Side-chain swaps in a minibinder against a gamma-butyrobetaine hydroxylase-like domain

Target, a gamma-butyrobetaine hydroxylase-like N-terminal domain-containing protein from Planctomycetia: MTPADIQADRPNRTLKIEWSDGQTGSVDFWSLRVSCRCARCISEHTDERILNPDDVPRDVSIDSMELVGGYAIKIRWTDGHDTGLYTWEHLREATIAG

Starting design, a 75-residue minibinder: DMEEKEKYFKYLVRRFRKAAERTVKKYGADLDQMRITIGLFENHLREALNQGASKKEMKKLFDKYLNKYILKASQ

Structure prediction before any mutation:
Amino acid sequence: MTPADIQADRPNRTLKIEWSDGQTGSVDFWSLRVSCRCARCISEHTDERILNPDDVPRDVSIDSMELVGGYAIKIRWTDGHDTGLYTWEHLREATIAG
Amino acid sequence: DMEEKEKYFKYLVRRFRKAAERTVKKYGADLDQMRITIGLFENHLREALNQGASKKEMKKLFDKYLNKYILKASQ
């Protein structure tokens, strides 16, 4: 399942995705940001979350987005976090259902 | 035949990119959004080609994406 459209709605701080099966969903920026699975956010040693959600501003927004191959987007956040890679599987879980 | 389809694929991506870039230039559309839109179109068109899509089927995808995502963004 792949995105047909990805929209960053910065005024409402949500990422909206229309999927190839016609379903649409959204996830707020803060929730997506705290769900990051990069090595800065998840311990390489214990697989436990390093990131404290309280350290992420509630008004965090997206500086930029970039497609990575055919399987993910990379997001640079306004809090300076730029190592986040968000696969279509991750985004599907965040926007539609877990 | 595959060489001809690949040439057509590249032609459609080029046309789509030009249309998207015109939207940014003329209407001030969000550059990041348009880069994502172009990339998603290219990925979907590549997938269709890999699954055996004809030129006609590729053109249909082009028209669908152009109308839905580029013309919409011109507002």

The site spans the target's strand residues A4 to A8, E18 and D63 to L67, with neighboring loops and helices. From binder helix 2, I36 and L40 lie against a largely nonpolar patch that includes target I6 and L67, Q33 hydrogen-bonds to the backbone of target I6 and A8, and D32 rests on target S64. Binder D30, in a loop, forms a salt bridge with target R10, while K68 and Y69 of helix 3 both engage target E18.

All structures and binding effects described here are computed predictions, not experimental measurements. Each mutant is built from and compared with the working design, the best so far, and swaps always name binder residues.

1. D30L with K72D is expected to hurt. The first swap removes the acid that pairs with target R10, and the second reverses a helix 3 charge that has no lasting target contact. The mutant cannot be placed reliably on the target, so the lost salt bridge is only a possible cause. The starting design stays.

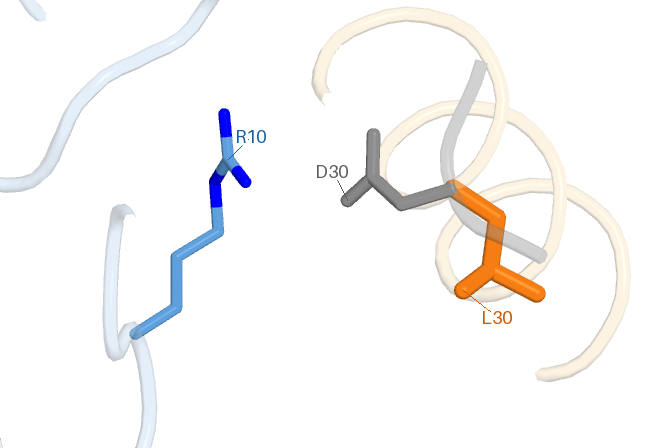
D30L is shown with the old side chain in gray, the new one in orange and target R10 in blue. Dashes in these pictures mark polar contacts in a single prediction; only those that persist from model to model count as bonds in the text.

2. H44N with Y65F is strongly favored by the calculation. On helix 2, histidine only grazes target P3 and A4, whereas the smaller asparagine hydrogen-bonds to the P3 backbone. On helix 3, phenylalanine, lacking tyrosine's hydroxyl, settles against target A4. Binder L40 also gains A4 and binder E47 bonds to target T2, although binder I36 leaves target I6. A closer fit around the target's N-terminus probably explains the gain, and both swaps enter the working design.

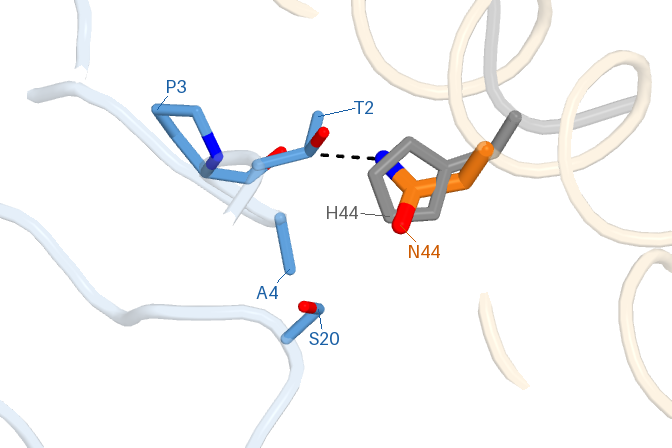
H44N is shown beside target T2, P3, A4 and S20.

3. L31E, D32E and A73V together make the design more likely to bind, by the model. On helix 2, D32 by now only brushes target S64. Glutamate, one carbon longer, lies against S64, forms a salt bridge with target R10 and hydrogen-bonds to the backbone of target M65. Positions 31 and 73 have no lasting target contact before or after, so the added reach is the likeliest cause, though it is not tested alone. All three swaps are kept.

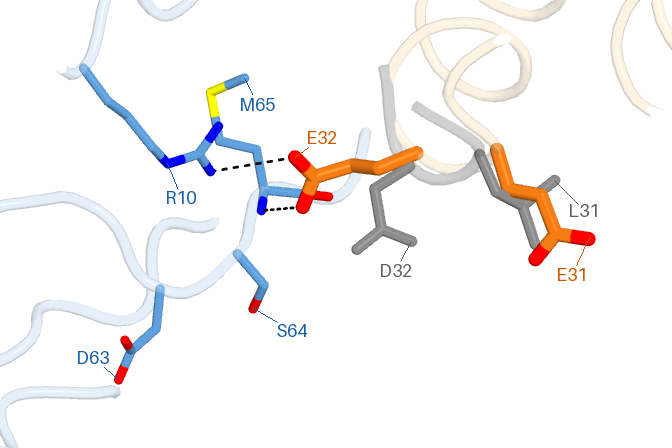
D32E and L31E appear with target R10, D63, S64 and M65.

4. The calculation strongly disfavors G39T, L40F and K68N, which are dropped. Binder L40 nestles among target P3, A4, D5, I6, L67 and W88, and its neighbor G39 skims L67. Larger side chains may crowd this patch, while N68 gives up the charge that pairs with target E18. No dependable model of the complex emerges to separate these explanations.

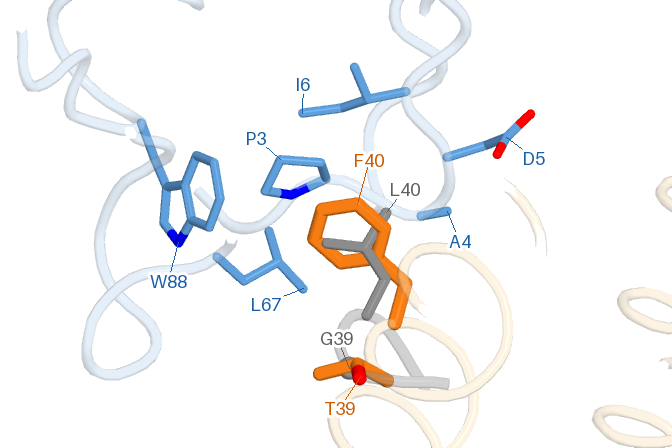
L40F and G39T appear with target P3, A4, D5, I6, L67 and W88.

5. Q33D with L40M is expected to hurt and is not kept. Binder Q33 loses its hydrogen bond to the target I6 backbone, and the new aspartate sits near target D5, where like charges would repel. Methionine retains most of leucine's contacts. Binder Y69 lets go of target D5 and E18 as binder K72 picks up D5. Repulsion is a plausible cause, but methionine's flexibility may also cost something.

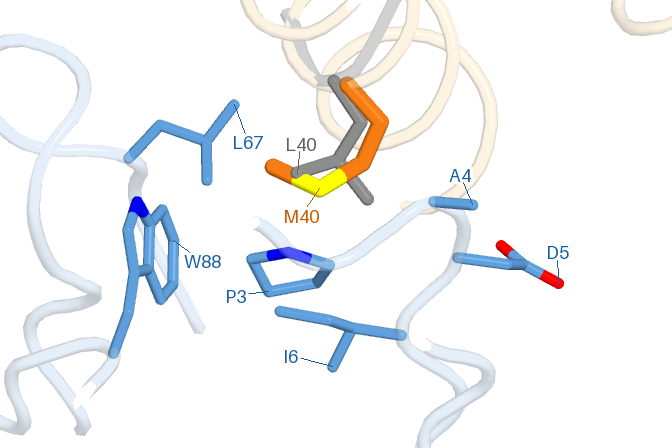
L40M is shown among target P3, A4, D5, I6, L67 and W88.

6. With E47V, Q51K and F65W, the design is less likely to bind, by the model. Tryptophan rests on target A4 as phenylalanine does. On helix 2, E47 no longer has a lasting contact, V47 only grazes target T2, and position 51 stays free. The contacts do not explain the loss, and the working design stands.

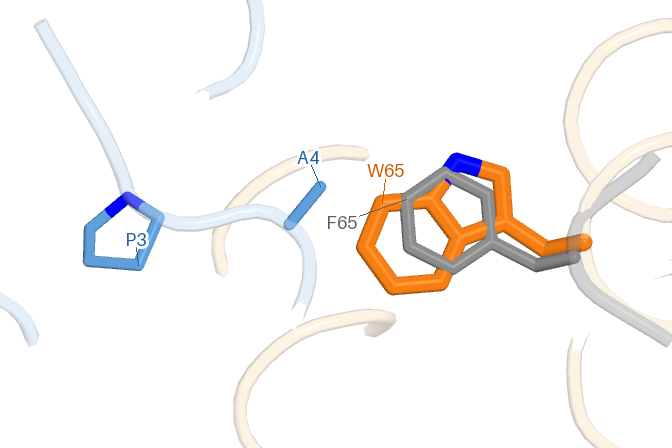
F65W is shown beside target P3 and A4.

7. R35V, L40V and N43Q, all on helix 2, are expected to hurt greatly. The shorter V40 still meets target A4, I6 and L67 but misses P3, D5 and W88, suggesting an underfilled patch. Position 35 loses a faint contact with target L67, while Q43 lies against target G70 as N43 does. New polar contacts from binder D30, Q33 and K72 do not make up the difference, and the swaps are discarded.

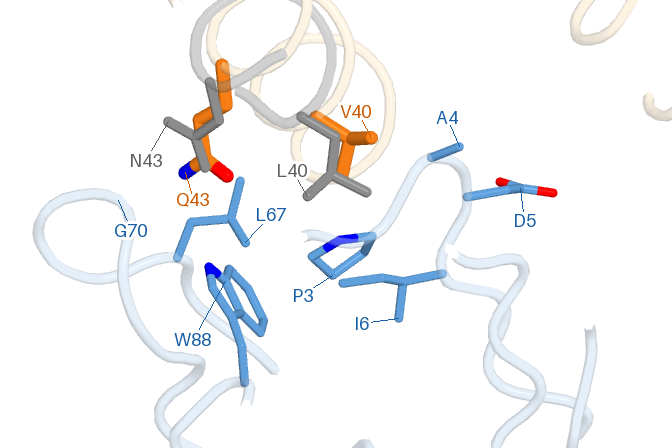
L40V and N43Q appear with target P3, A4, D5, I6, L67, G70 and W88.

8. N44I with K68N leaves predicted binding about unchanged. Isoleucine trades the hydrogen bond to target P3 for packing against target T2 and A4. N68 loses the salt bridge to target E18, and binder Y69 releases D5 and E18, but binder K72 now pairs with both acids. These exchanges may roughly cancel. The working design keeps N44 and K68.

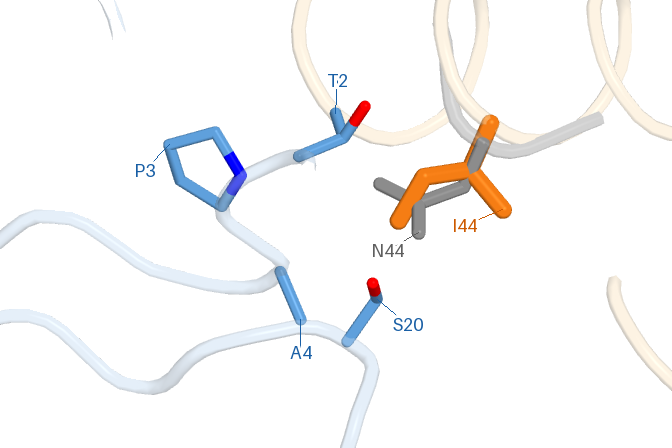
N44I is shown beside target T2, P3, A4 and S20.

9. Q33F with Y69N is heavily disfavored by the calculation. Phenylalanine leans on target Q7, but its ring cannot replace glutamine's hydrogen bond to the I6 backbone. The small N69 hardly reaches the target, giving up tyrosine's packing on D5 and bond to E18, and binder L40 loses target W88. Either swap could be responsible, and neither is kept.

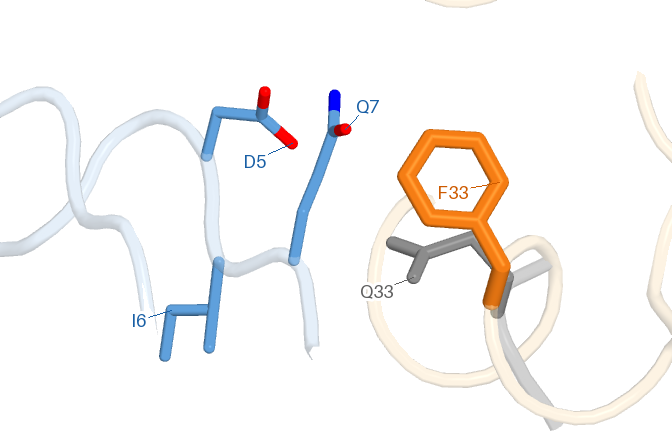
Q33F is shown with target D5, I6 and Q7.

10. E32A, Q33F and I36M make binding much less likely, by the model. Alanine cannot form E32's salt bridge to target R10, phenylalanine lacks Q33's amide, and methionine reshapes the side chain resting on target M65 and L67. The mutant's placement is uncertain, but losing adjacent polar anchors may be too costly. The working design is unchanged.

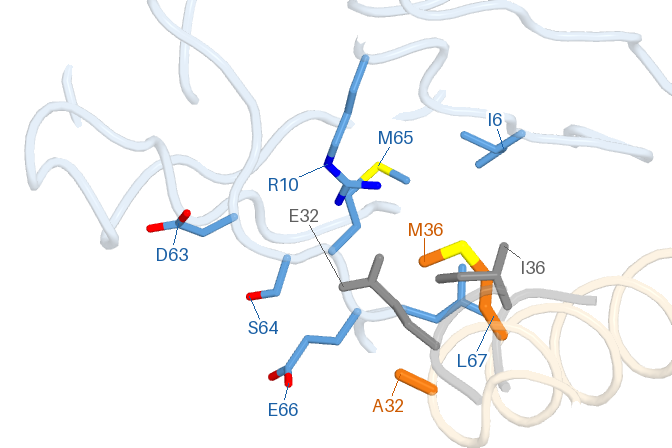
I36M and E32A appear with target I6, R10 and D63 through L67.

11. Q33N with I36M is disfavored by the calculation and set aside. The shorter amide bonds to the backbone of target A8 instead of I6, and methionine adds target I6 and I73 to isoleucine's contacts. Binder T37 and K72 gain polar partners, but E32 cedes target R10 to D30, and L40 loses target A4 and W88. The new contacts seem to come at the expense of better ones.

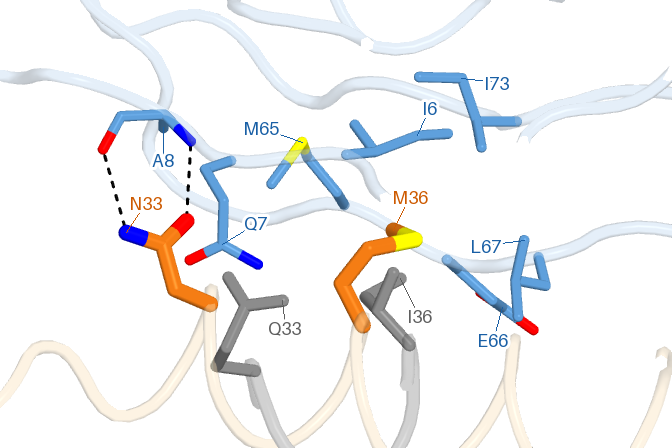
I36M and Q33N appear with target I6, Q7, A8, M65, E66, L67 and I73.

12. D1S, E47V and L71S are expected to help, and all three join the working design. V47 just brushes target T2, while position 1 at the binder's tip and position 71 on helix 3 have no lasting target contact either way. Binder K72 gains a salt bridge to target D5 as Y69 releases D5 and E18. The contacts give no clear explanation, and E47V also occurs in the disfavored sixth mutant, so it cannot take the credit.

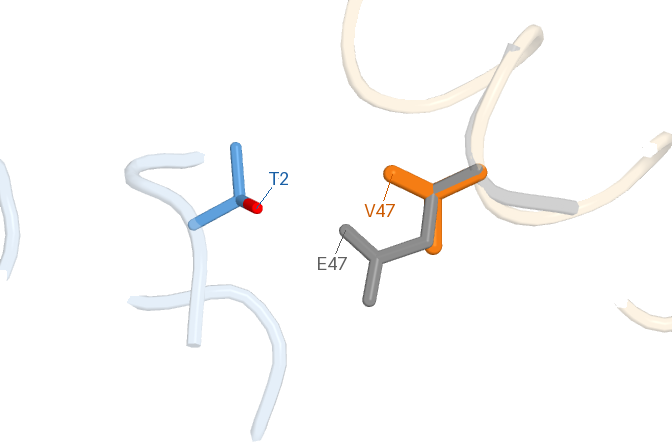
E47V is shown beside target T2.

13. The calculation strongly disfavors I36Y, L40M and N43T, so none is carried forward. These swaps alter both nonpolar side chains over target L67, along with an asparagine lightly touching target T2, G70 and W88. Tyrosine may be too bulky for isoleucine's place, though without a trustworthy bound structure this remains a guess.

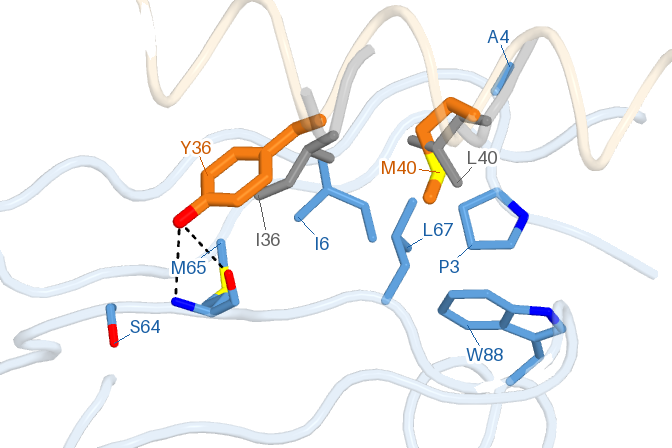
L40M and I36Y appear with target P3, A4, I6, S64, M65, L67 and W88.

14. A mutant carrying I36V, N43R and K72I is far less likely to bind, by the model. Valine, one carbon smaller, keeps target M65 but loses L67, and I72 cannot form lysine's salt bridge to target D5. Arginine gains packing and a backbone hydrogen bond at target G70, which apparently fail to compensate or carry a cost of their own. The swaps are dropped.

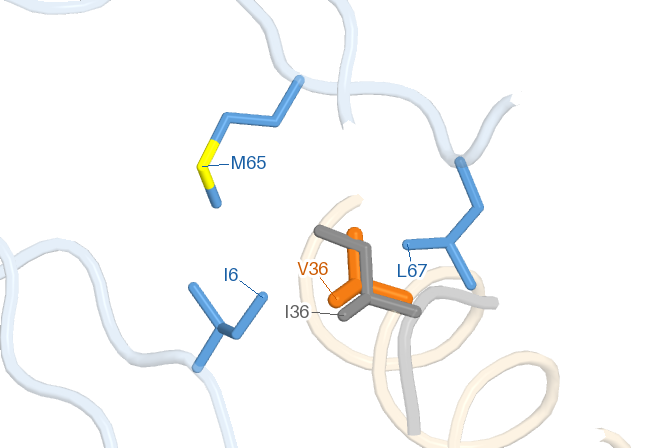
I36V is shown with target I6, M65 and L67.

15. K7A, T23A and K60A are expected neither to help nor to hurt. The first two lie on helix 1 and the third on helix 3, and none engages the target before or after, which fits the neutral result. The working design stays as it is.

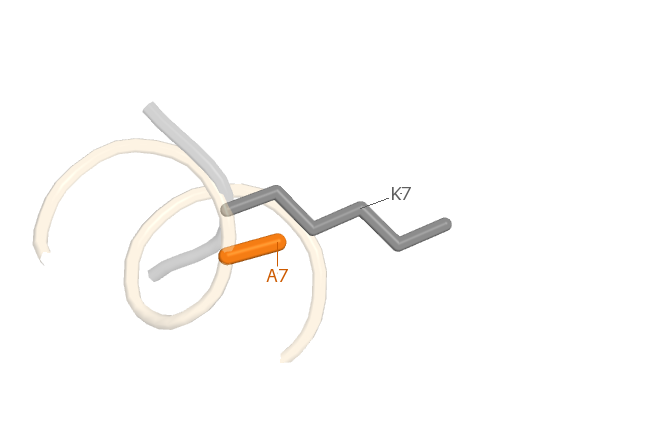
K7A is shown with no target residue near enough to draw.

16. E32L with N43Y is expected to hurt badly and is discarded. Leucine has no charge to offer target R10, and tyrosine puts a large ring where asparagine only skims target T2, G70 and W88. Lost pairing and crowding are both plausible, but the model finds no convincing arrangement of the complex.

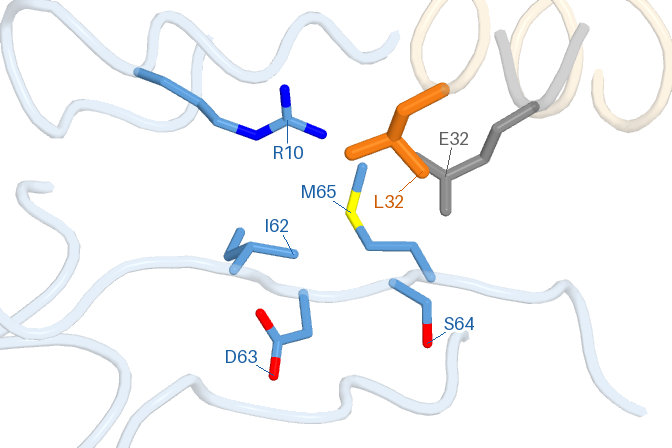
E32L is shown with target R10, I62, D63, S64 and M65.

17. N43V with N44L is strongly disfavored by the calculation. Valine presses against target G70, leucine exchanges the P3 backbone bond for contact with target T2 and A4, and binder E32 slips off target S64. Isoleucine makes the same exchange in the neutral eighth mutant, so the lost bond alone seems insufficient; valine at 43 or leucine's shape may matter more. Neither swap is kept.

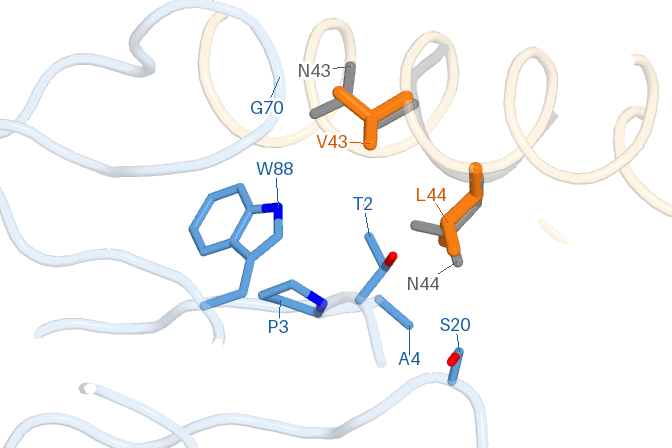
N44L and N43V appear with target T2, P3, A4, S20, G70 and W88.

The best design overall is the twelfth mutant, which the calculation favors far above the start. It carries D1S, L31E, D32E, H44N, E47V, Y65F, L71S and A73V.

Final design: SMEEKEKYFKYLVRRFRKAAERTVKKYGADEEQMRITIGLFENNLRVALNQGASKKEMKKLFDKFLNKYISKVSQ

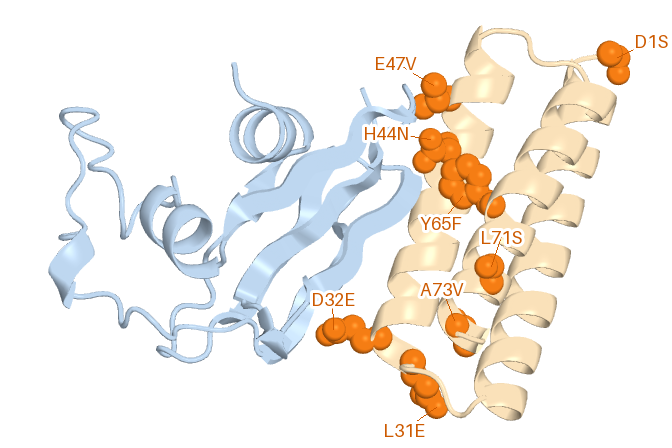
The final complex shows the target in pale blue and the binder in pale orange, with side chains that differ from the start as orange spheres.

For this target, the predictions favor a helix with a medium-sized nonpolar center: binder I36 against target M65 and L67, and binder L40 among target P3, A4, I6, L67 and W88. Around it they favor polar side chains of suitable length, with E32 reaching target R10 and the amides Q33 and N44 bonding to the backbone of target I6 and P3. From helix 3, F65 covers target A4, while K68 and K72 pair with target E18 and D5. Positions 44 and 68 show some latitude, since isoleucine and asparagine there are tolerated together.

The predictions disfavor mutants that enlarge, shrink or reshape I36 or L40, remove the acid at 32, or replace Q33, whether with an acid near target D5, a ring or a shorter amide. Every mutant replacing N43 also fares much worse, despite its light contacts. Because all swaps come in groups, these preferences for individual positions remain inferences.